# Nanobody variants against a Collinsella DUF3850 protein

The target is a DUF3850 domain-containing protein from unclassified Collinsella.

Target sequence, possibly one domain of the protein: MTKSTVATLKIRPSIFDLIRKGIKEYEIRDSSLEGVDIICYLDSETGAFLGSFTVDGVERVGRSADQQTIERSGVNVDTFFELFPPASVGGPDALWVAKLQKPVDINDALGIG

Starting nanobody, numbered sequentially along the chain: QVQLQESGGGLVQAGGSLRLSCAASGQTSNVNSMGWFRQAPGKEREFVALIRLSSGKTYYADSVQGRFTISRDNAETTVYLQMNSLKPEDTAVYYCAAEEDPNGNGYKGTLYWGQGTQVTVSS

Folding the sequences together gives this model.
């Protein structure tokens, strides 16, 4: 009955360090994170498991809110727009913001043997 | 250690044009990008345009795409915002911003702000 929806995402280890330290509290993506309960992070270069976090809610935000989303992103403005170009030049119409809550053990995150 | 001086704001009729300038001085060697933000009364500060100084790559908020153009002076750390087809909704204080990325890692770094210049678009 306690089924959790898990997303597996790639991240640079240096950015994951910000998450681990509690400095970066949000995950931001250009594809839906609706219904995701746990995010498992993999090293974007090597595929190595870095860690996993529970999610305390997901919000879909429009691009008029980019200033707030940038502030939550943990990256500089230049990098933010490299990752998420404006919609007028082919980027996404909206972004998905997931609030990261707490680390979770990989065995608990996967819920299987 | 980075000082920003905006100029070029003013009052203009809807449909008109203005050109904003922002000169950066001081220790500008680690400035990776420069750009413009704006804030209307009672609203949050919002992104307008950004230019990466090394490559000249530009980004624009959707609300200004096709009407505003950011550019820079190759010889100096000065950026310009050409604002065409102005609308009353563009009325705001426009702030120049300069962003450092000394390690090249894309982390949120030091962000310097100018004092702002008022742009008022009358209908």
């Amino acid at each position: 009955m306690t089924k959790s929806t898990v997303a597996t995402l790639k991240i640079r280890p240096s950015i994951f360090d910000l998450i681990r330290k509690g400095i970066k509290e949000y995950e931001i993506r250009d594809s839906s994170l609706e219904g995701v309960d746990i995010i498992c992070y993999l090293d974007s270069e090597t595929g190595a498991f870095l860690g996993s976090f529970t999610v305390d809610g997901v919000e879909r935000v429009g691009r008029s809110a980019d200033q707030q989303t940038i502030e939550r992103s943990g990256v500089n403005v230049d990098t933010f727009f490299e990752l998420f170009p404006p919609a007028s030049v082919g980027g996404p119409d909206a972004l998905w913001v997931a609030k990261l809550q707490k680390p979770v053990d990989i065995n608990d995150a996967l819920g299987i043997g | 250690q980075v000082q920003l001086q905006e100029s070029g704001g003013g009052l203009v009729q809807a449909g008109g044009s203005l050109r904003l300038s922002c000169a950066a001085s001081g220790q500008t060697s680690n400035v990776n990008s420069m750009g413009w933000f704006r804030q209307a009364p009672g609203k949050e500060r919002e992104f307008v345009a950004l230019i990466r100084l090394s490559s000249g790559k530009t980004y624009y908020a959707d609300s200004v795409q096709g009407r505003f153009t950011i550019s820079r002076d190759n010889a100096e750390t000065t950026v310009y915002l050409q604002m065409n087809s102005l609308k009353p909704e563009d009325t705001a204080v426009y702030y120049c911003a300069a962003e450092e990325d000394p390690n090249g890692n894309g982390y949120k770094g030091t962000l310097y702000w100018g004092q702002g210049t008022q742009v008022t678009v009358s209908s």

Every structure and effect described here is a prediction, and none rests on a binding measurement.

## 1. R52Q/N105D/G109K

R52Q/N105D/G109K is predicted to bind worse than the starting design. In the starting binder, Arg52 of CDR2 forms salt bridges with the target's Asp78 and Glu82. In CDR3, Asn105 only grazes target Arg12 and Gly109 has no lasting contact. The variant cannot be placed reliably on the target, and with three simultaneous substitutions the cause stays open. The starting design remains the running best.

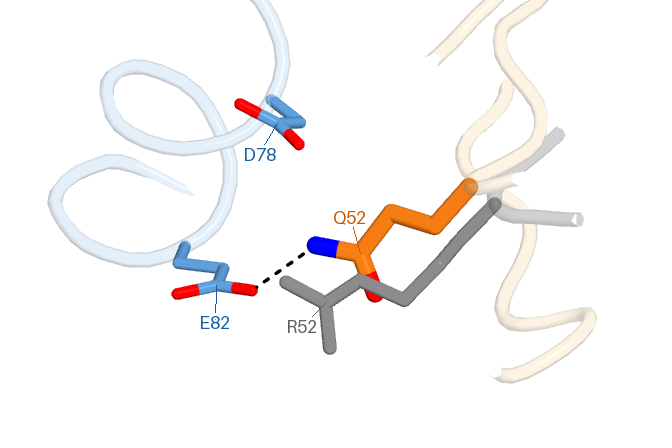
R52Q beside target Asp78 and Glu82, with the old side chain gray, the new one orange and target residues blue, as in all the close-ups. In every panel, a dashed line is a polar contact in that particular model; the discussion ignores those that don't recur across predictions.

## 2. K108Y

K108Y, in CDR3, gives a poorer predicted binder. Binder Lys108 makes a backbone-to-backbone hydrogen bond with target Gly74, while the tyrosine variant has no well-defined binding mode. Tyrosine has the same backbone groups, so that bond alone does not explain the loss. A flexible, positively charged side chain may suit this spot better than a bulky ring.

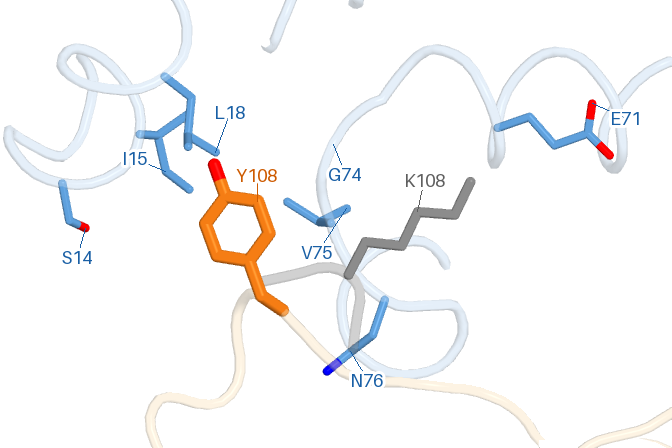
K108Y laid onto the earlier design's pose, with target Ser14, Ile15, Leu18, Glu71, Gly74, Val75 and Asn76.

## 3. G106F

G106F is predicted to destabilize the complex. The backbone of Gly106, in the binder's CDR3, hydrogen-bonds to that of target Asn76, and with phenylalanine the binder's position becomes uncertain. Glycine allows close approach and backbone angles that other residues resist, so a side chain here plausibly crowds the contact or reshapes the loop.

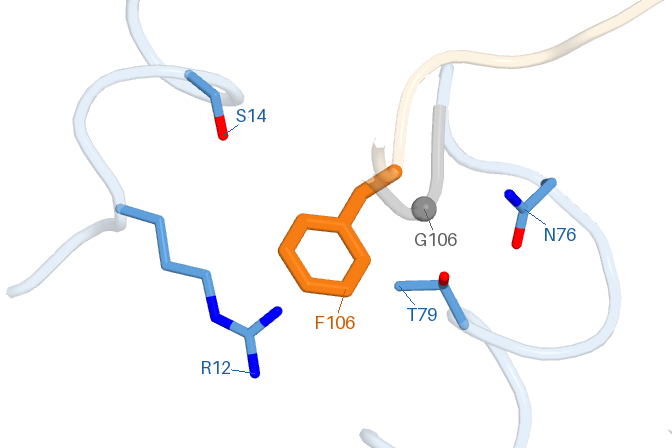
G106F near target Arg12, Ser14, Asn76 and Thr79.

## 4. K108E

With K108E, the nanobody is predicted to bind worse. The variant yields no dependable pose in which to look for Lys108's backbone bond to target Gly74. Reversing the charge near target Glu71 could be repulsive, but neutral tyrosine also loses here, so the shared cause may be removal of the lysine itself. Lys108 stays.

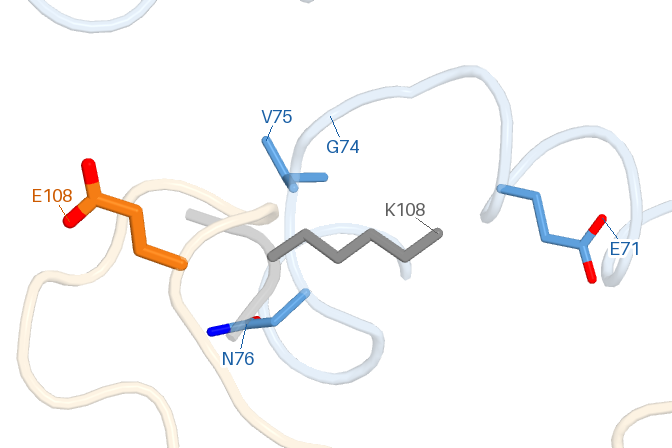
K108E superposed on the earlier design's pose, among target Glu71, Gly74, Val75 and Asn76.

## 5. N105P

The N105P variant is a poorer predicted binder. Binder Asn105 merely brushes target Arg12, yet proline leaves the arrangement of the complex unresolved. So faint a contact hardly accounts for this. Proline restricts the backbone and lacks an amide hydrogen, which may disturb the loop next to Gly106.

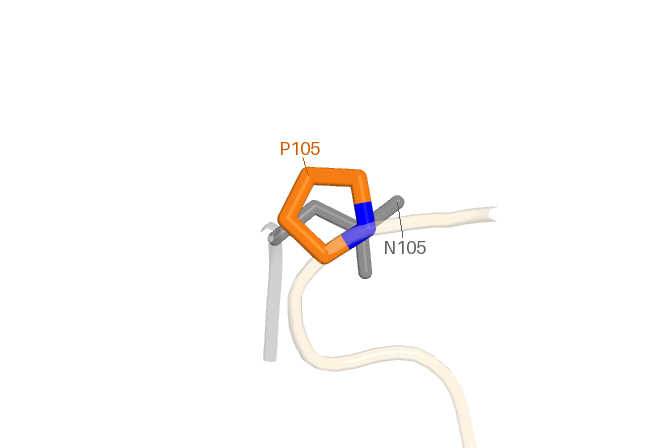
N105P, with no target residue close enough to be drawn.

## 6. R52N

R52N is predicted to bind better than the starting design. Binder Arg52 gives up its salt bridges with target Asp78 and Glu82, and Asn52 instead hydrogen-bonds to Asp78 and packs against it. In CDR1, binder Asn32 loses its own hydrogen bond to Asp78.

Exposed salt bridges can be worth little once desolvation and the ordering of a long side chain are paid for, and a short amide may fit Asp78 more economically. Glutamine appears here only alongside other substitutions, so the two amides cannot be compared directly. R52N is carried forward in the new running best.

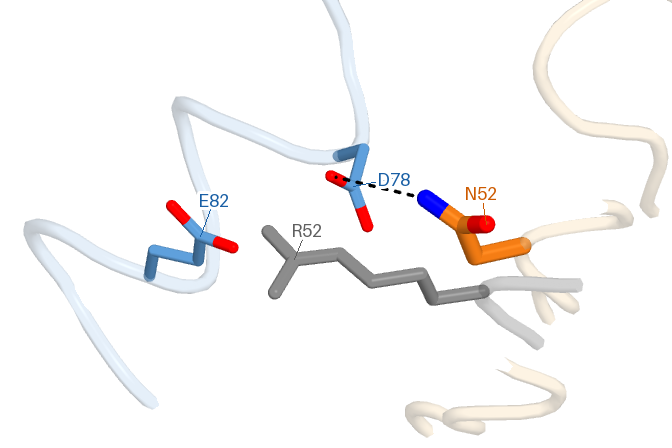
R52N next to target Asp78 and Glu82.

## 7. E99F

E99F is predicted to destabilize the complex severely. In the running best, Glu99 of CDR3 lies against target Asn76 and Val77 and accepts a hydrogen bond from the Val77 backbone. The phenylalanine variant finds no convincing placement. Its ring cannot accept that bond and is much bulkier, suggesting that this site needs a slender side chain with a polar tip.

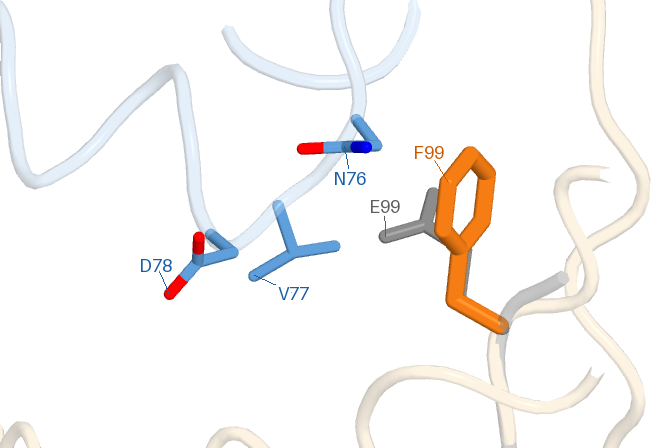
E99F laid onto the earlier design's pose, by target Asn76, Val77 and Asp78.

## 8. Y59M

Y59M, in CDR2, makes a poorer predicted binder. Binder Tyr59 rests on target Phe81, whereas the methionine variant has no trustworthy bound structure. Methionine is hydrophobic but narrow and flexible, and probably cannot replace the flat, rigid surface that an aromatic ring offers Phe81.

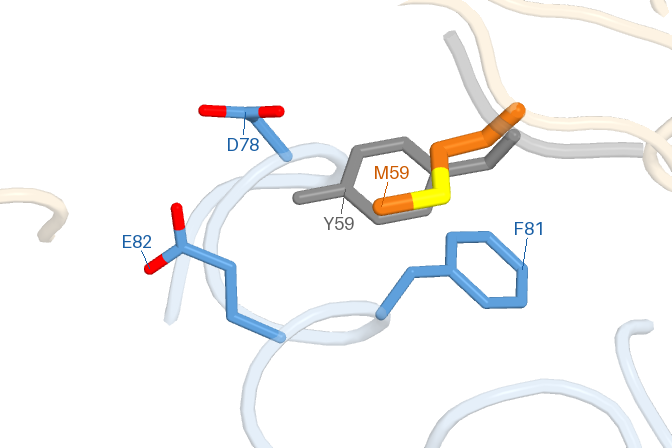
Y59M with target Asp78, Phe81 and Glu82.

## 9. L50V

L50V is predicted to stabilize the complex. Leu50, in the binder's CDR2, packs against target Val77 and Asp78, while Val50 touches only Val77. Binder Phe47, in the framework, now reaches Val77 as well, and Asn32 regains its hydrogen bond to Asp78, although Glu99 stops packing on Val77.

The smaller hydrophobic side chain may let Val77 settle closer to the nanobody's framework. The running best now carries L50V/R52N.

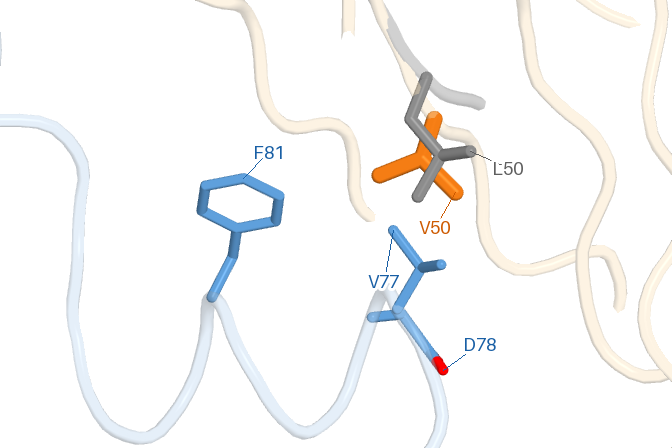
L50V facing target Val77, Asp78 and Phe81.

## 10. Y59W/E99Q/Y107A

Y59W/E99Q/Y107A is a better predicted binder than the running best. Where binder Tyr59 meets only target Phe81, the larger Trp59 also covers Glu82, Pro85 and Pro86. Binder Gln99 keeps glutamate's packing on target Asn76 and its hydrogen bond to the Val77 backbone, and adds a hydrogen bond to Asn76. Its amide can donate as well as accept, and brings no negative charge toward target Asp78.

In CDR3, Tyr107 hydrogen-bonds to the side chain and backbone of target Ser14 and packs on Ser14, Ile15 and Leu18. Ala107 gives this up and just skims Ile15 and Gly74 to Asn76. Elsewhere in the binder, framework Phe37 gains packing on target Val77, the backbones of Phe47 and Glu100 gain hydrogen bonds to target Gln67 and Asn76 respectively, and Asp101 loses its bond to Asn76.

No substitution can be credited alone, though Tyr107's contacts are evidently dispensable in this combination. All three join the running best.

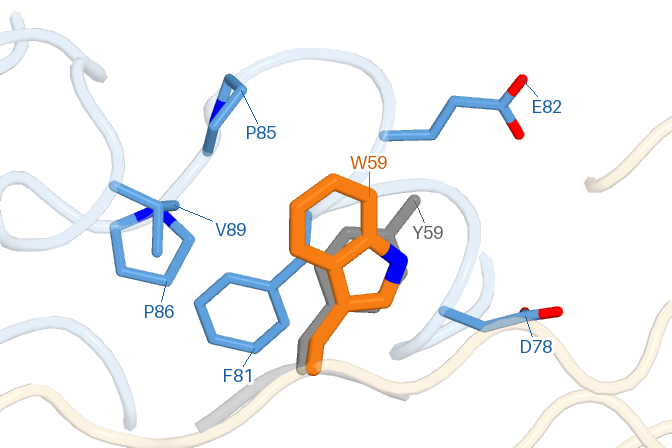
Y59W among target Asp78, Phe81, Glu82, Pro85, Pro86 and Val89.

## 11. N32S

N32S is predicted to bind worse. By now binder Asn32 makes only glancing contact with target Asp78, and Ser32 is similarly marginal at Asn76. The larger changes lie elsewhere in the binder: Phe37 leaves target Val77, Gln99 loses its bond to the Val77 backbone, and the Glu100 backbone loses its bond to Asn76.

New contacts from binder Trp59 to Asp78 and from Asp101 to Asn76 apparently do not compensate. Asn32 may help indirectly by keeping neighboring loops in place, and it is retained.

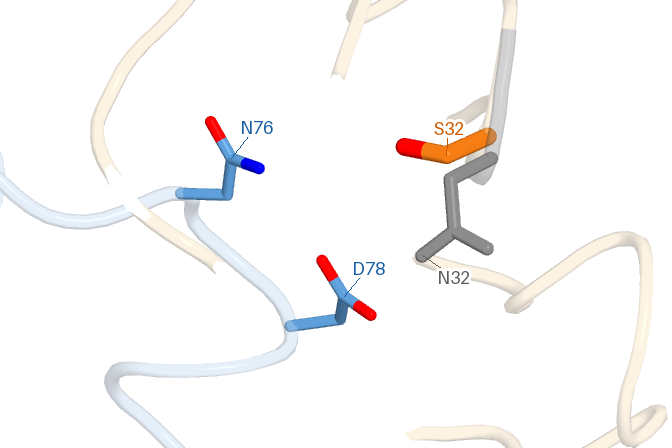
N32S near target Asn76 and Asp78.

## 12. E100R

The CDR3 substitution E100R yields a poorer predicted binder. Binder Glu100 hydrogen-bonds to target Asn76 through its backbone, while Arg100 makes no persistent contact with the target. Binder Asp101 picks up a bond to Asn76 instead. Since the lost bond comes from the backbone, the charge reversal probably acts by shifting the loop.

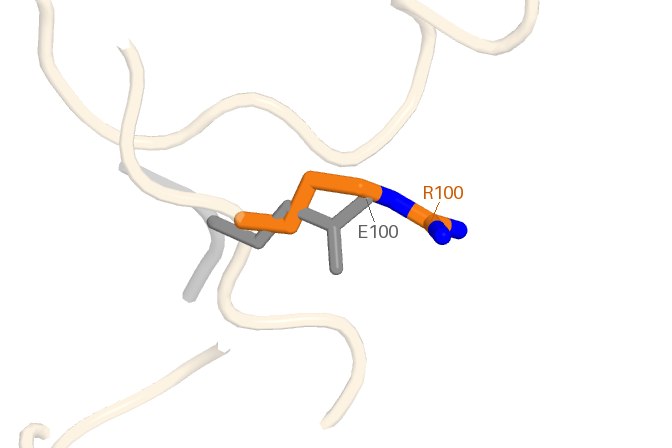
E100R, which has no target residue near enough to show.

## 13. Q99D/K108N/G109S

Q99D/K108N/G109S is predicted to bind far worse. All three binder positions grip one stretch of the target in the running best. Gln99 bonds to Asn76 and the Val77 backbone, Lys108 bonds to Gly74 and packs on Gly74 and Val75, and the Gly109 backbone bonds to Asn76.

No reliable complex emerges for the variant. Aspartate has less reach than glutamine, asparagine offers less packing surface than lysine, and serine limits the backbone more than glycine. Any of these could contribute.

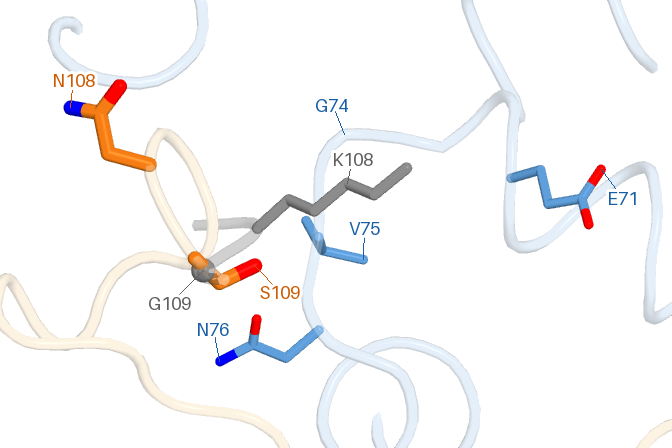
K108N and G109S laid onto the earlier design's pose, with target Glu71, Gly74, Val75 and Asn76.

## 14. Q99N/E100N/A107N

Q99N/E100N/A107N is a much poorer predicted binder. Binder Asn99 still packs on target Asn76 but makes neither of glutamine's hydrogen bonds, to Asn76 and to the Val77 backbone. Asn100 lacks Glu100's backbone bond to Asn76, and Asn107 trades alanine's faint contacts for packing on target Leu18.

Binder Ser33 gains a bond to target Asp78, and Lys108 one to the Glu71 backbone. However, Phe37 loses its packing on Val77, and the backbones of Phe47 and Gly109 lose their bonds to Gln67 and Asn76. A side chain too short at position 99 would fit both this variant and the previous one, but neither isolates it.

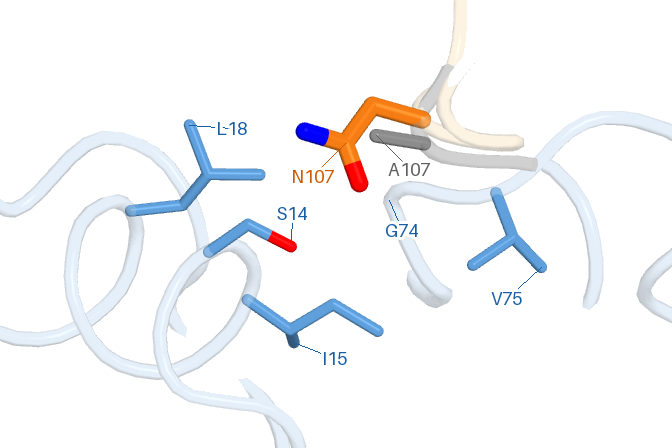
A107N with target Ser14, Ile15, Leu18, Gly74 and Val75.

## 15. G106T

G106T is predicted to destabilize the complex. Binder Gly106 pairs its backbone with that of target Asn76, whereas Thr106 lacks this bond and only lightly touches Arg12, Ile15, Gly74 and Val75. Both a large ring and a small branched side chain lose at this position, supporting the inference that the loop needs glycine to approach Asn76.

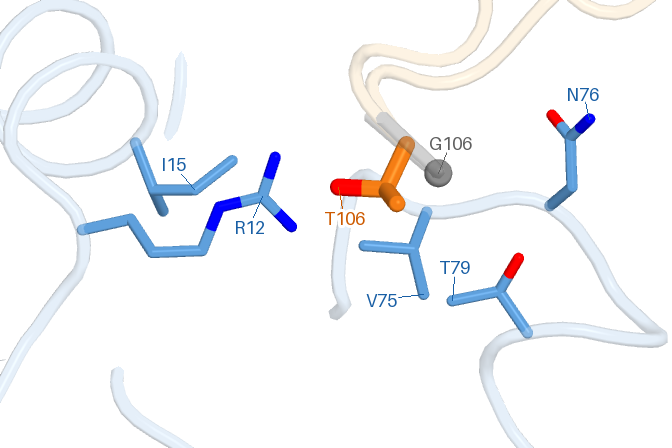
G106T amid target Arg12, Ile15, Val75, Asn76 and Thr79.

## 16. N105D

N105D leaves predicted binding about the same. The backbone of binder Asn105 hydrogen-bonds to target Arg12, while Asp105 bonds to Ser14 instead and forms no salt bridge with the arginine. This looks like an even exchange of polar contacts. It also hints that N105D is not what hurts the first variant, although the background differs. The running best keeps Asn105.

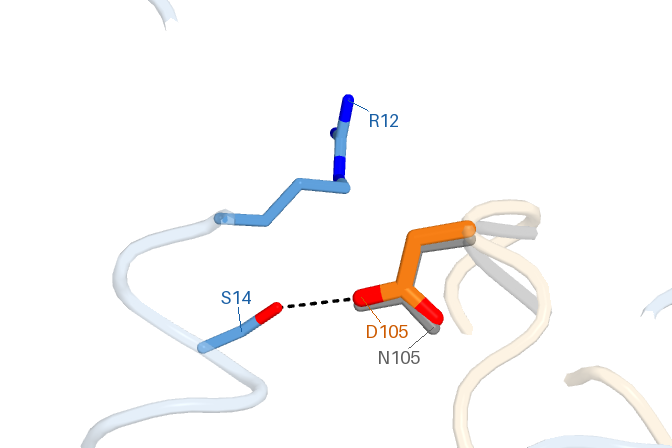
N105D beside target Arg12 and Ser14.

## The best design and what the target wants

The best design overall is the tenth variant, which carries L50V/R52N/Y59W/E99Q/Y107A. It is predicted to bind far better than the starting design, with moderate confidence in the modelled interface.

Final sequence: QVQLQESGGGLVQAGGSLRLSCAASGQTSNVNSMGWFRQAPGKEREFVAVINLSSGKTWYADSVQGRFTISRDNAETTVYLQMNSLKPEDTAVYYCAAQEDPNGNGAKGTLYWGQGTQVTVSS

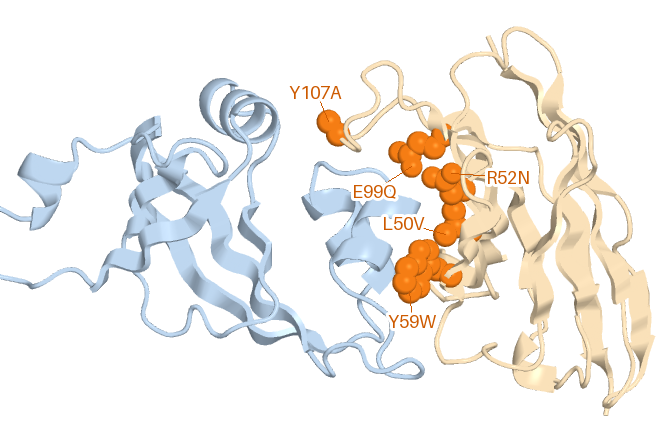
The whole final complex, with the target pale blue, the binder pale orange and side chains that differ from the start as orange spheres.

The predictions favor a binder that hydrogen-bonds along target Gly74 to Val77, especially at Asn76. Much of this comes from the CDR3 backbone, at binder Glu100, Gly106, Lys108 and Gly109. Glycine is preferred at 106, lysine at 108 and glutamate over arginine at 100. Position 99 appears to need a polar side chain with the reach of glutamine or glutamate. Position 105 accepts asparagine or aspartate, and alanine suffices at 107 in the final combination.

Target Val77 and Phe81 favor hydrophobic cover: a compact valine at binder position 50, framework Phe37 and Phe47, and an aromatic ring at 59, where tryptophan extends to target Pro85 and Pro86. At target Asp78, a short neutral asparagine at binder position 52 does better than arginine, and Asn32 is worth keeping nearby. Binder Asp62 and Gln65 contact the target's loop around Ser88, but no variant tests them.

The predictions argue against added side chains at binder position 106, proline at 105, tyrosine or glutamate at 108, methionine at 59, serine at 32 and, most strongly, phenylalanine at 99. Shortening position 99 is also suspect, though that evidence comes only from combined substitutions.